Scientist: What surface of the target does this minibinder cover?

Colleague: The target is lysozyme, and the binder's third and fourth helices lie across a patch of loops, strand and a short helix, where positive side chains sit near aromatic and aliphatic ones. Every structure and binding effect we discuss is computed, not measured.

Scientist: The target sequence is MSKPMRYLVIHCTATKAGREVTSEEIRRWHTAPKSKGGRGWKQVGYTDLFHLDGSVERLVGNNEDAQVDPWEITNGAAGYNSISRHIVYAGGLDAQGNPADTRTEAQKTALKRYVQDFNRRFPAIRIVGHHQLNPGKACPSFDVRAWLSSFGIKQ

The starting binder, our first template, is SLRRFRRRFREMMRGRASPERLEEFFRALEEALAGGDDALDRFMDFALDFFEEDDELIDRFLDIFPELRRELARQ

This is the structural model for those sequences.
């Protein structure tokens, strides 16, 4: 049964600045068996991946309405997945492996365009960072509320 | 703590749910916290149905749940 979407959740891959991430890596990290170093999930955690050059790759099909259908669910945040869409940028750690805003200028432009379009289409759906749903995490390694506010989107 | 959440939740639901329905909610929450990630996703579906599409109650619940979940998981 589909549910009304409540969140667009922004994530980072928790990889170092400048390291590209492929969809194949995300699928392996999330769906490979735990015995092979994966998380053993039945589906990846994210709908859209933002590459270092700002290109956006769709990982899981979506019909672009305000409902989350069962086949659209991705596993980005336990407890929220039936009411959320998850998007992710490659990055989130500095050279020392500490959380940092590593978004390239191209990623910032693409993310801004995406969230502005999303907010225009779905003004009732809240746009949040992963750490706002899981306070123990640094993901997505930048202040999403402050970022959205800087171009006029209130969470 | 769970006791503080129970008190706050009862206040939020004053006049909107019987004591029996409130206890059903608390049992479902405790079971989900003892389960894995799938149990948490099922609990959210249960919670949304419990609020019978009352968006104001749902929004209030969603505002407090992340921190409550973190606090209860550490106990």

Each change is to the binder, and each design is compared with the template, the best so far. What does Met44Phe + Glu67Ile do?

Colleague: Met44, in helix 3, rests on the target's Gly79 and Ile83, while Glu67, in helix 4, grazes its Pro135. The predicted effect is strongly negative, and no reliable complex emerges. A rigid ring may not fit where flexible methionine lies, though either change could be responsible.

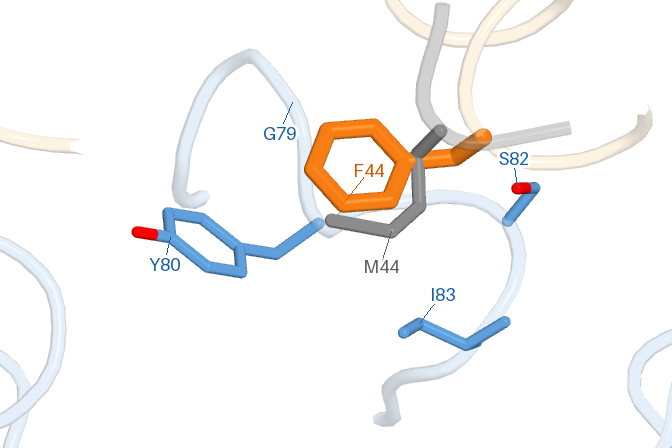
Met44Phe beside target Gly79, Tyr80 and Ile83, with the old side chain gray, the new one orange and target residues blue. Dashes in these pictures mark polar contacts in a single prediction; only those that persist from model to model count as bonds in the text.

Scientist: What about Asp55Glu + Arg69Gln, in helix 4?

Colleague: Asp55 forms a salt bridge with the target's Arg6, and Arg69 hydrogen-bonds to its Ala78 backbone. This is a better predicted binder and becomes the template. Glu55 keeps the bridge, while Gln69 only brushes Ala78, Tyr80 and Leu133 through Pro135. Shedding a positive charge may suit this basic surface, but the contacts show no clear gain.

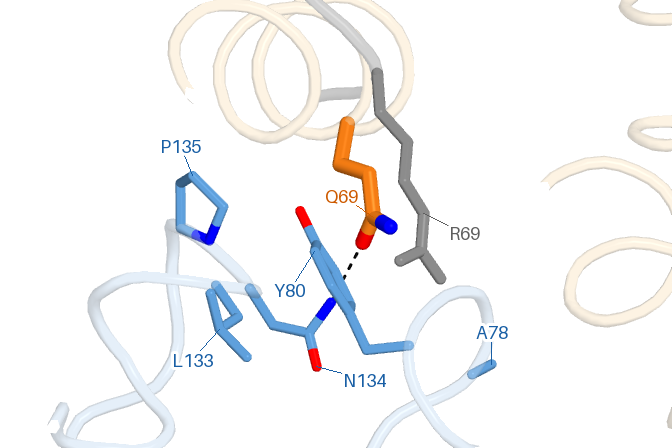
Arg69Gln among target Ala78, Tyr80, Leu133, Asn134 and Pro135.

Scientist: And Leu62Phe + Asp63Thr?

Colleague: Leu62 sits against the target's Arg6 and Tyr7. Its neighbor Asp63, bridged to the target's Arg126 at the start, only skims it in this template. The design is a much poorer predicted binder, with no dependable placement. The ring could crowd leucine's site, and threonine gives up a charge that complements arginine.

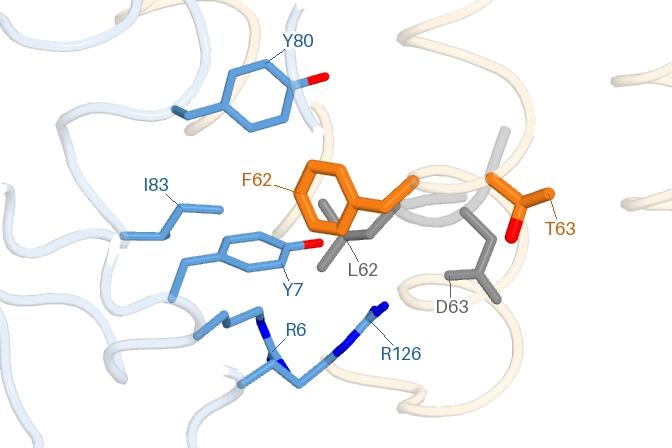
Leu62Phe + Asp63Thr near target Arg6, Tyr7 and Arg126.

Scientist: How does Asp59Ser + Asp63Asn fare?

Colleague: These helix 4 aspartates lightly touch the target's Arg6 and Arg126, respectively. The predicted effect is sharply negative, leaving the binder's position uncertain. Both replacements are neutral, which suggests that charge attraction matters even where direct contact is slight.

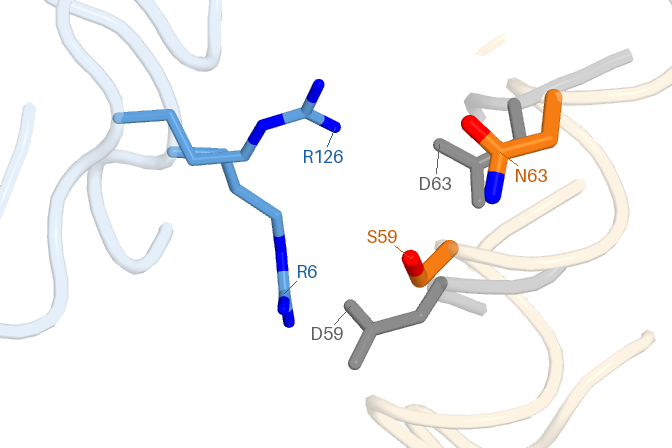
Asp59Ser + Asp63Asn laid onto the template's pose, with target Arg6 and Arg126.

Scientist: What happens with Asp37Arg + Phe65Pro?

Colleague: Asp37, in helix 3, has no lasting contact here, and Phe65, in helix 4, leans on the target's Tyr80. This is a far poorer predicted binder, without a trustworthy pose. Proline removes the aromatic contact and lacks the backbone hydrogen a helix needs, so it is a plausible cause, although the charge reversal may contribute.

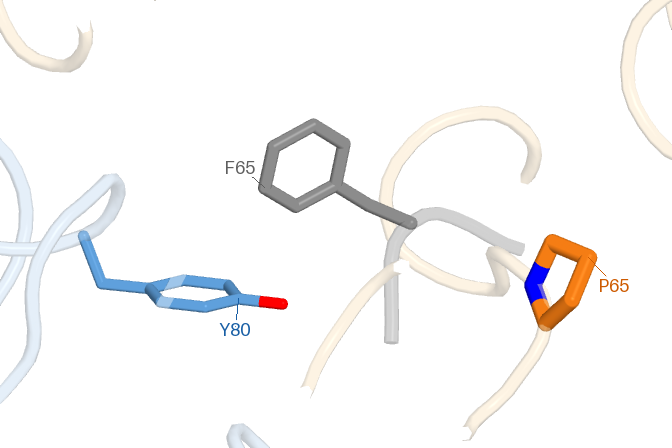
Phe65Pro laid onto the template's pose, beside target Tyr80.

Scientist: Take Glu55Phe + Pro66Ile + Arg70Phe.

Colleague: Glu55 pairs with the target's Arg6, Pro66 grazes its Tyr80, Gln132, Leu133 and Pro135, and Arg70 lies on Pro135. The predicted effect is positive, and all three enter the template. Phe55 now meets Pro4, Ile66 packs against Tyr80 and Leu133, and Phe70 spreads across Gln132 through Pro135.

Elsewhere, the binder's Asp59 takes over the bridge to Arg6, Leu48 reaches Lys3 and Leu62 reaches Ile83, though Asp41 loses its Gly79 packing and its bonds to the Tyr80 and Asn81 backbone. More buried nonpolar surface and a helix relieved of proline could both help, but the contributions cannot be separated.

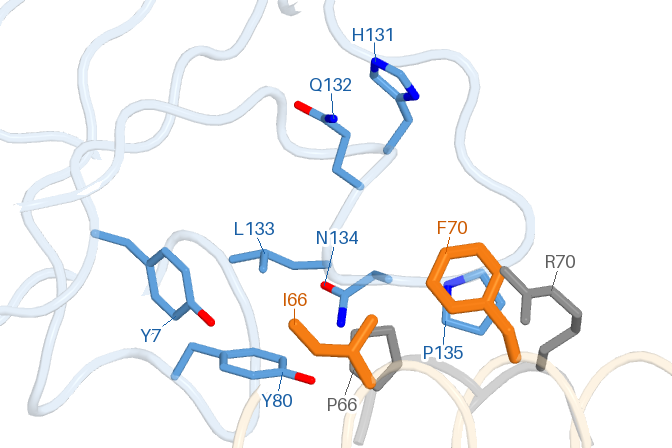
Arg70Phe and Pro66Ile against target Tyr80 and His131 through Pro135.

Scientist: What follows from Asp59Glu + Leu62Gln + Phe70His?

Colleague: Asp59 holds the target's Arg6, Leu62 nestles among its Arg6, Tyr7 and Ile83, and Phe70 covers Gln132 through Pro135. The predicted effect is heavily negative, and no convincing complex forms. Glutamate keeps the charge, so making two packing residues more polar seems the likelier problem.

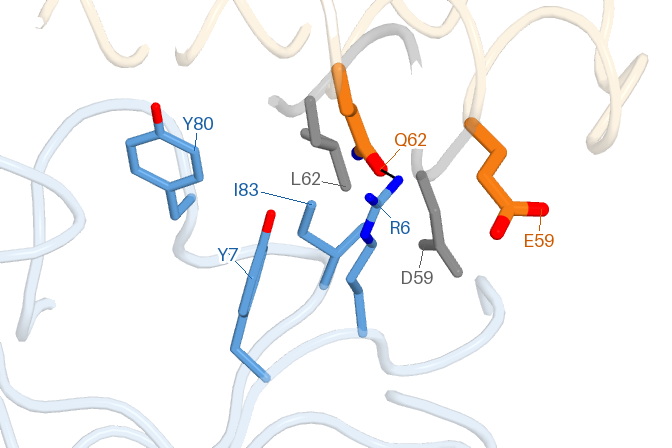
Leu62Gln and Asp59Glu near target Arg6, Tyr7 and Ile83.

Scientist: And Phe46Tyr + Asp54Asn?

Colleague: Neither Phe46, in helix 3, nor Asp54, in the following loop, steadily touches the target. The result is a better predicted binder, so both changes carry forward. The new residues also stay clear of the target, and contacts do not explain the gain.

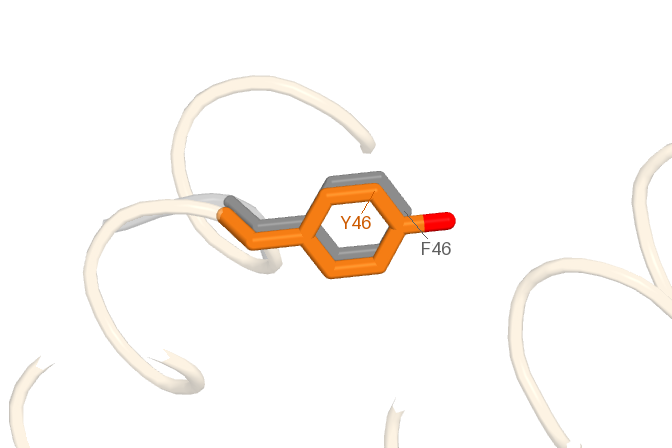
Phe46Tyr, with no target residue near enough to draw.

Scientist: What does Phe65Leu + Phe70Gly do?

Colleague: Phe65 rests on the target's Tyr80, and Phe70 on its Gln132 through Pro135. That makes a much poorer predicted binder, whose placement is unresolved. Leucine offers no ring to the tyrosine, while glycine removes a whole packing side chain and probably loosens the helix.

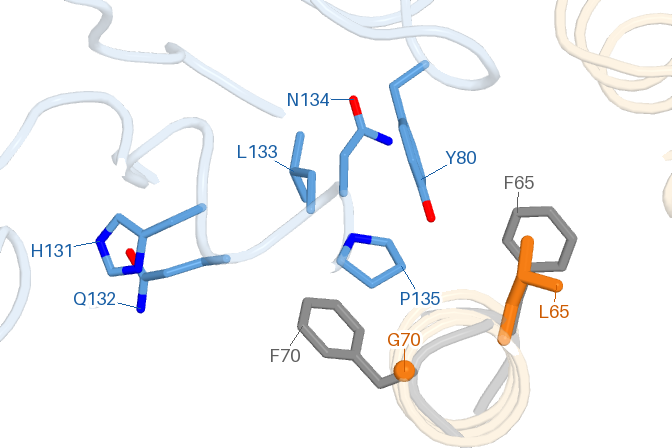
Phe70Gly and Phe65Leu laid onto the template's pose, with target Tyr80 and His131 through Pro135.

Scientist: How about Asp41Leu + Leu48Gln + Asp49Tyr, in helix 3?

Colleague: Asp41 touches the target's Gly79 and bonds to its backbone, Leu48 packs against Lys3 and Ile83, and Asp49 forms a salt bridge with Lys3. The predicted effect is strongly negative, with no credible pose. Each swap abandons matching chemistry: a hydrogen-bond acceptor, a nonpolar contact and an opposite charge. Any of those losses could matter.

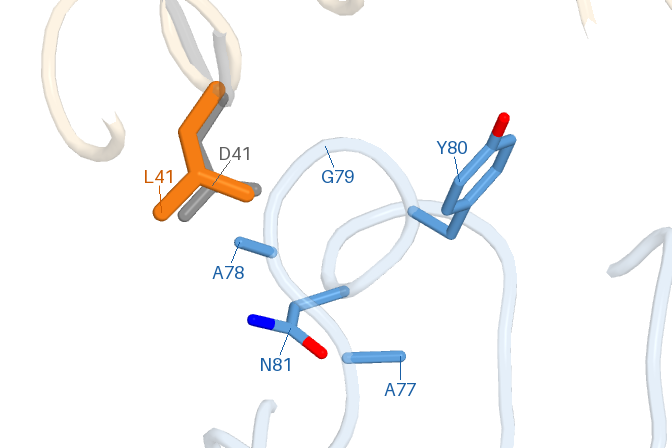
Asp41Leu laid onto the template's pose, beside target Ala77 through Asn81.

Scientist: And Asp37Phe + Met44Ile?

Colleague: In this template Asp37 lies against the target's Ala78, and Met44 against its Tyr80 and Ile83. This is a far poorer predicted binder, and its docking is uncertain. Isoleucine is nonpolar but shorter and branched near the backbone, so shape may matter at 44. The ring at 37 could also interfere.

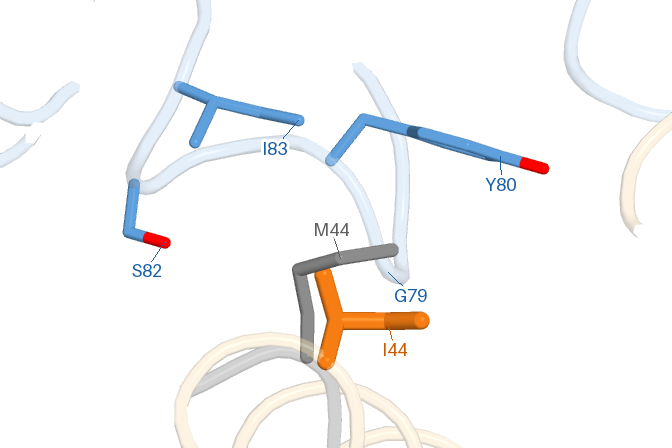
Met44Ile laid onto the template's pose, near target Gly79, Tyr80 and Ile83.

Scientist: What comes of Asp49Gln + Asp63Arg?

Colleague: Both aspartates form salt bridges here, Asp49 with the target's Lys3 and Asp63 with its Arg126. The predicted effect is large and negative. Gln49 makes no steady contact, Arg63 puts a positive charge beside Arg126, and the binder's Leu48 slips off Ile83. Lost attraction and added repulsion probably combine.

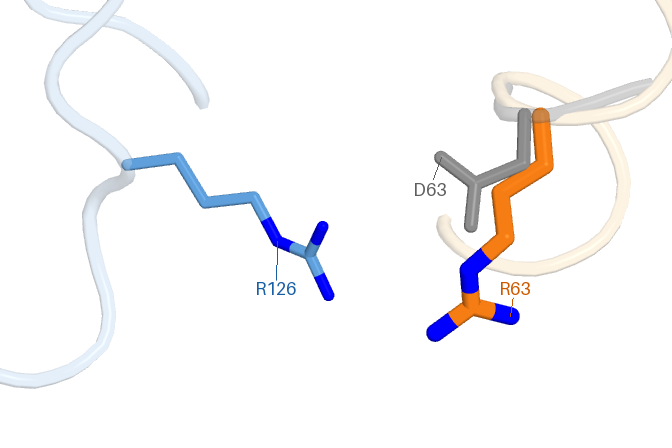
Asp63Arg next to target Arg126.

Scientist: Consider Asp41Arg + Met44Glu + Asp63Ser.

Colleague: Asp41 bonds to the target's Gly79 backbone, Met44 covers its Tyr80 and Ile83, and Asp63 pairs with Arg126. The design is a much poorer predicted binder, lacking a reliable pose. Arginine cannot replace aspartate as an acceptor, glutamate brings charge to a nonpolar contact, and serine cannot form a salt bridge, so there are several likely causes.

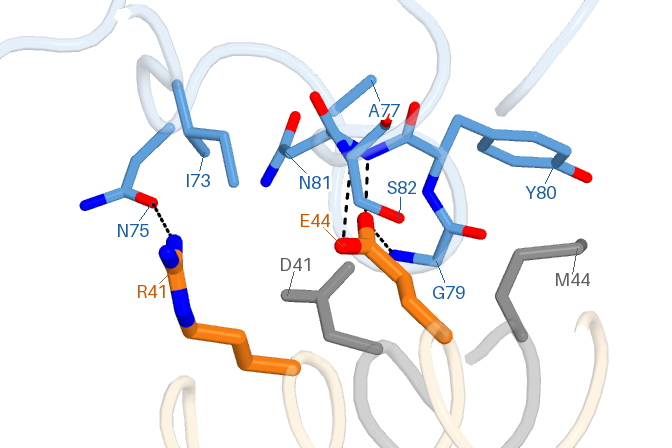
Met44Glu and Asp41Arg near target Gly79 through Ser82.

Scientist: What about Asp45Trp + Leu62Phe + Gln69Val?

Colleague: Asp45, in helix 3, hydrogen-bonds to the target's Ser82, Gln69 now does so to its Tyr80, and Leu62 contacts Arg6, Tyr7 and Ile83. The predicted effect is severely negative, and the binder finds no clear position. Neither hydrogen bond is likely to survive. Phe62 also recurs with different partners, hinting at limited room there without proving it.

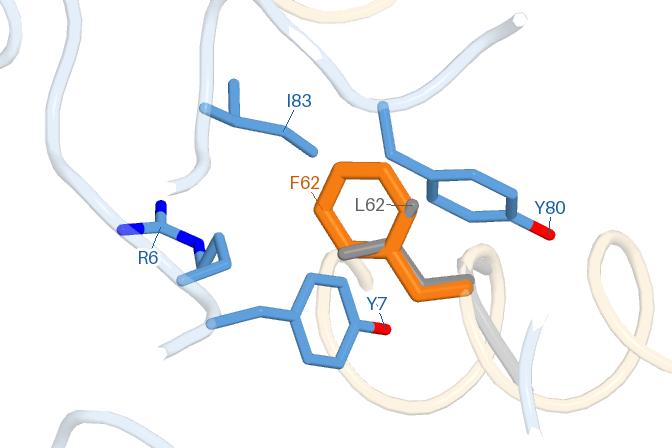
Leu62Phe among target Arg6, Tyr7, Tyr80 and Ile83.

Scientist: And Phe70Trp + Ala73Phe?

Colleague: Phe70 spans the target's Gln132 through Pro135, and Ala73, a helical turn farther on, touches Pro135. This is a poorer predicted binder. Phe73 reaches Pro135 and Gly136, and the binder's Gln69 also meets Pro135, but Trp70 keeps only that proline. The larger rings seem to trade a broad fit for crowding around one residue.

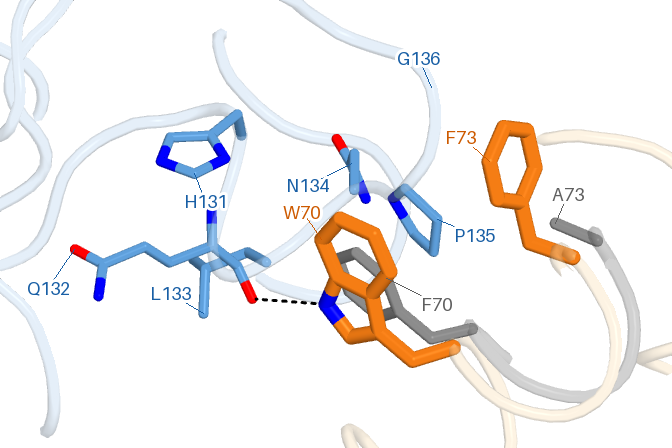
Phe70Trp + Ala73Phe beside target His131 through Gly136.

Scientist: How does Asp37Glu + Asp41Gln + Phe55Trp come out?

Colleague: Asp37 touches the target's Ala78, Asp41 bonds to its Gly79 backbone, and Phe55 sits on Pro4. The predicted effect is strongly negative. Yet Glu37 keeps Ala78, Gln41 bonds to the backbone of Gly79, Tyr80 and Asn81, Trp55 adds Arg6, and Gln69 gains Pro135. Meanwhile, the binder's Met44 leaves Ile83 and Ile66 leaves Leu133. That lost packing may count, but the contacts do not readily explain so large a drop.

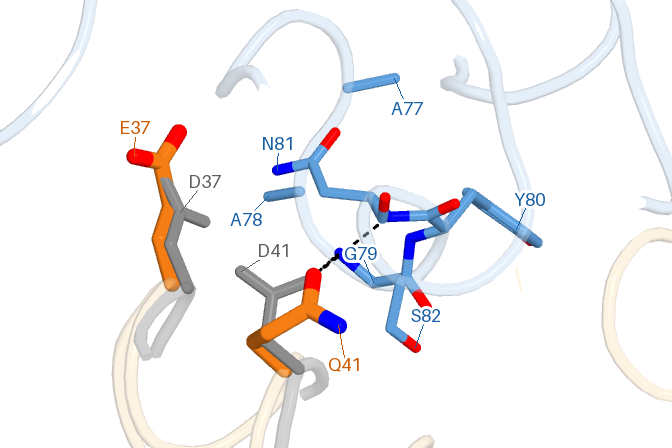
Asp41Gln and Asp37Glu along target Ala77 through Ser82.

Scientist: What does Met44Leu + Phe55Tyr give?

Colleague: Met44 packs against the target's Tyr80 and Ile83, and Phe55 against its Pro4. The result is a far poorer predicted binder, although both replacements keep those partners. The binder's Asp45 switches from Ser82 to a salt bridge with Lys3, and Asp49 loses its own bridge to that lysine. Small differences in shape may shift helix 3 enough to rearrange its polar contacts.

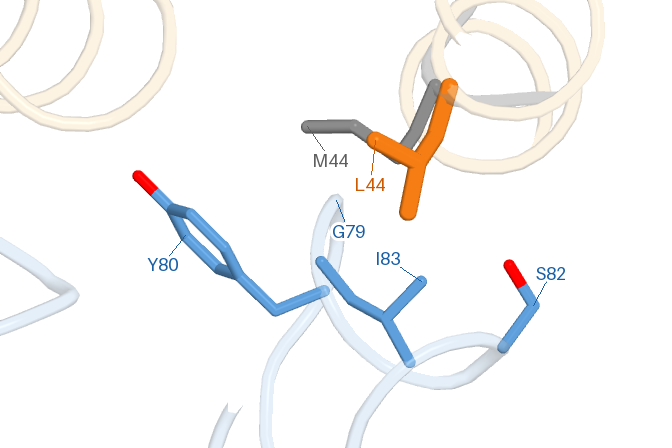
Met44Leu near target Gly79, Tyr80, Ser82 and Ile83.

Scientist: And Met44Asn + Phe55Met + Phe65Lys?

Colleague: Met44 and Phe65 both touch the target's Tyr80, Met44 also touches its Ile83, and Phe55 rests on Pro4. Here the predicted effect is heavily negative, with no dependable complex. Placing a polar group and a charge beside Tyr80 probably undermines packing, and losing the ring at 55 may add to that.

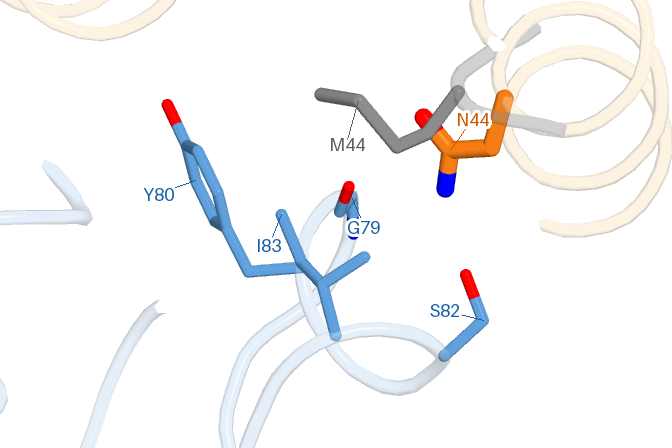
Met44Asn laid onto the template's pose, near target Gly79, Tyr80 and Ile83.

Scientist: What happens with Asp38Glu + Leu40His + Arg74Ala?

Colleague: Asp38, in helix 3, and Arg74, in helix 4, have no steady target contact, while Leu40 just grazes the target's Gly79. This is a better predicted binder and becomes the template. His40 settles against Gly79, and Glu38 and Ala74 remain uninvolved. The binder's Met44 gains Gly79 and Phe55 gains Arg6, while Met44 loses Ile83, Asp45 loses its Ser82 bond and Ile66 loses Leu133. A flat ring may suit the exposed glycine, and dropping arginine may help electrostatically, but neither is isolated.

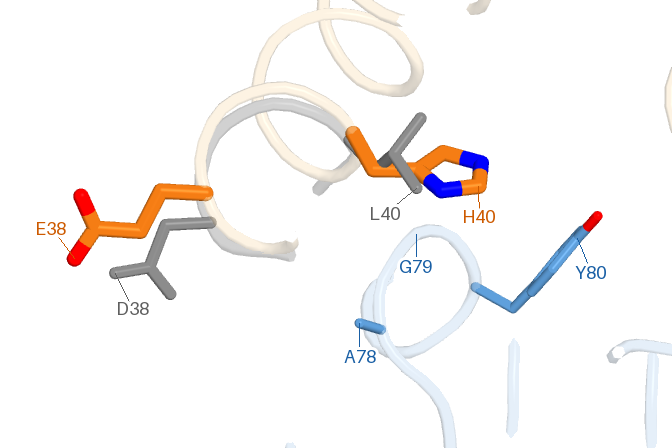
Leu40His and Asp38Glu near target Ala78, Gly79 and Tyr80.

Scientist: Which design is best overall?

Colleague: That one. It is a far better predicted binder than the start, with a confidently modelled interface. It carries Asp38Glu + Leu40His + Phe46Tyr + Asp54Asn + Asp55Phe + Pro66Ile + Arg69Gln + Arg70Phe + Arg74Ala.

Its sequence is SLRRFRRRFREMMRGRASPERLEEFFRALEEALAGGDEAHDRFMDYALDFFEENFELIDRFLDIFIELQFELAAQ

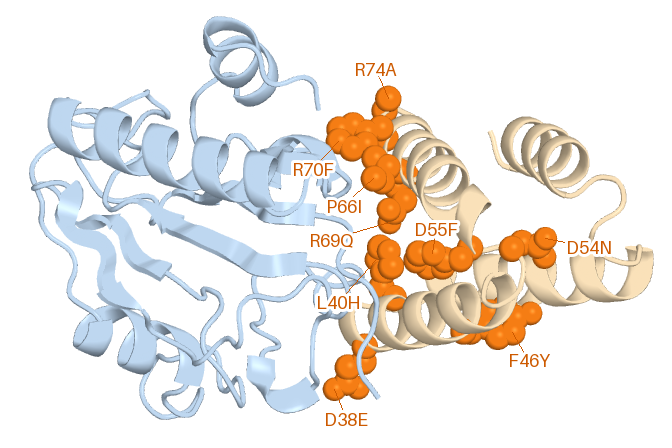
The whole final complex, with the target pale blue, the binder pale orange and side chains that differ from the start as orange spheres.

Scientist: So what does this target want from a binder?

Colleague: The predictions favor acidic side chains facing its positive ones: binder Asp49 to target Lys3, Asp59 to Arg6 and Asp63 to Arg126. Alongside these they favor fitted nonpolar packing, with Leu48 on Lys3 and Ile83, Phe55 on Pro4 and Arg6, and Leu62 among Arg6, Tyr7 and Ile83. Phe70 covers the target's Gln132 through Pro135, with little Ala73 beside it.

The target's loop from Ala78 to Tyr80 takes mixed chemistry. The binder's Asp37 and His40 lie against it, Asp41 and Gln69 supply hydrogen bonds, and Met44 and Ile66 supply nonpolar packing.

The predictions argue against neutralizing or reversing the bridging acids, making packing residues polar, putting proline or glycine into helix 4, or enlarging the side chains at 62, 70 and 73. Every design that replaces Met44 or Phe65 is also a much poorer predicted binder, even with similar side chains. Because the changes always come in groups, these preferences are inferences, firmest where a pattern recurs, as with the methionine at 44 and the negative charge at 63.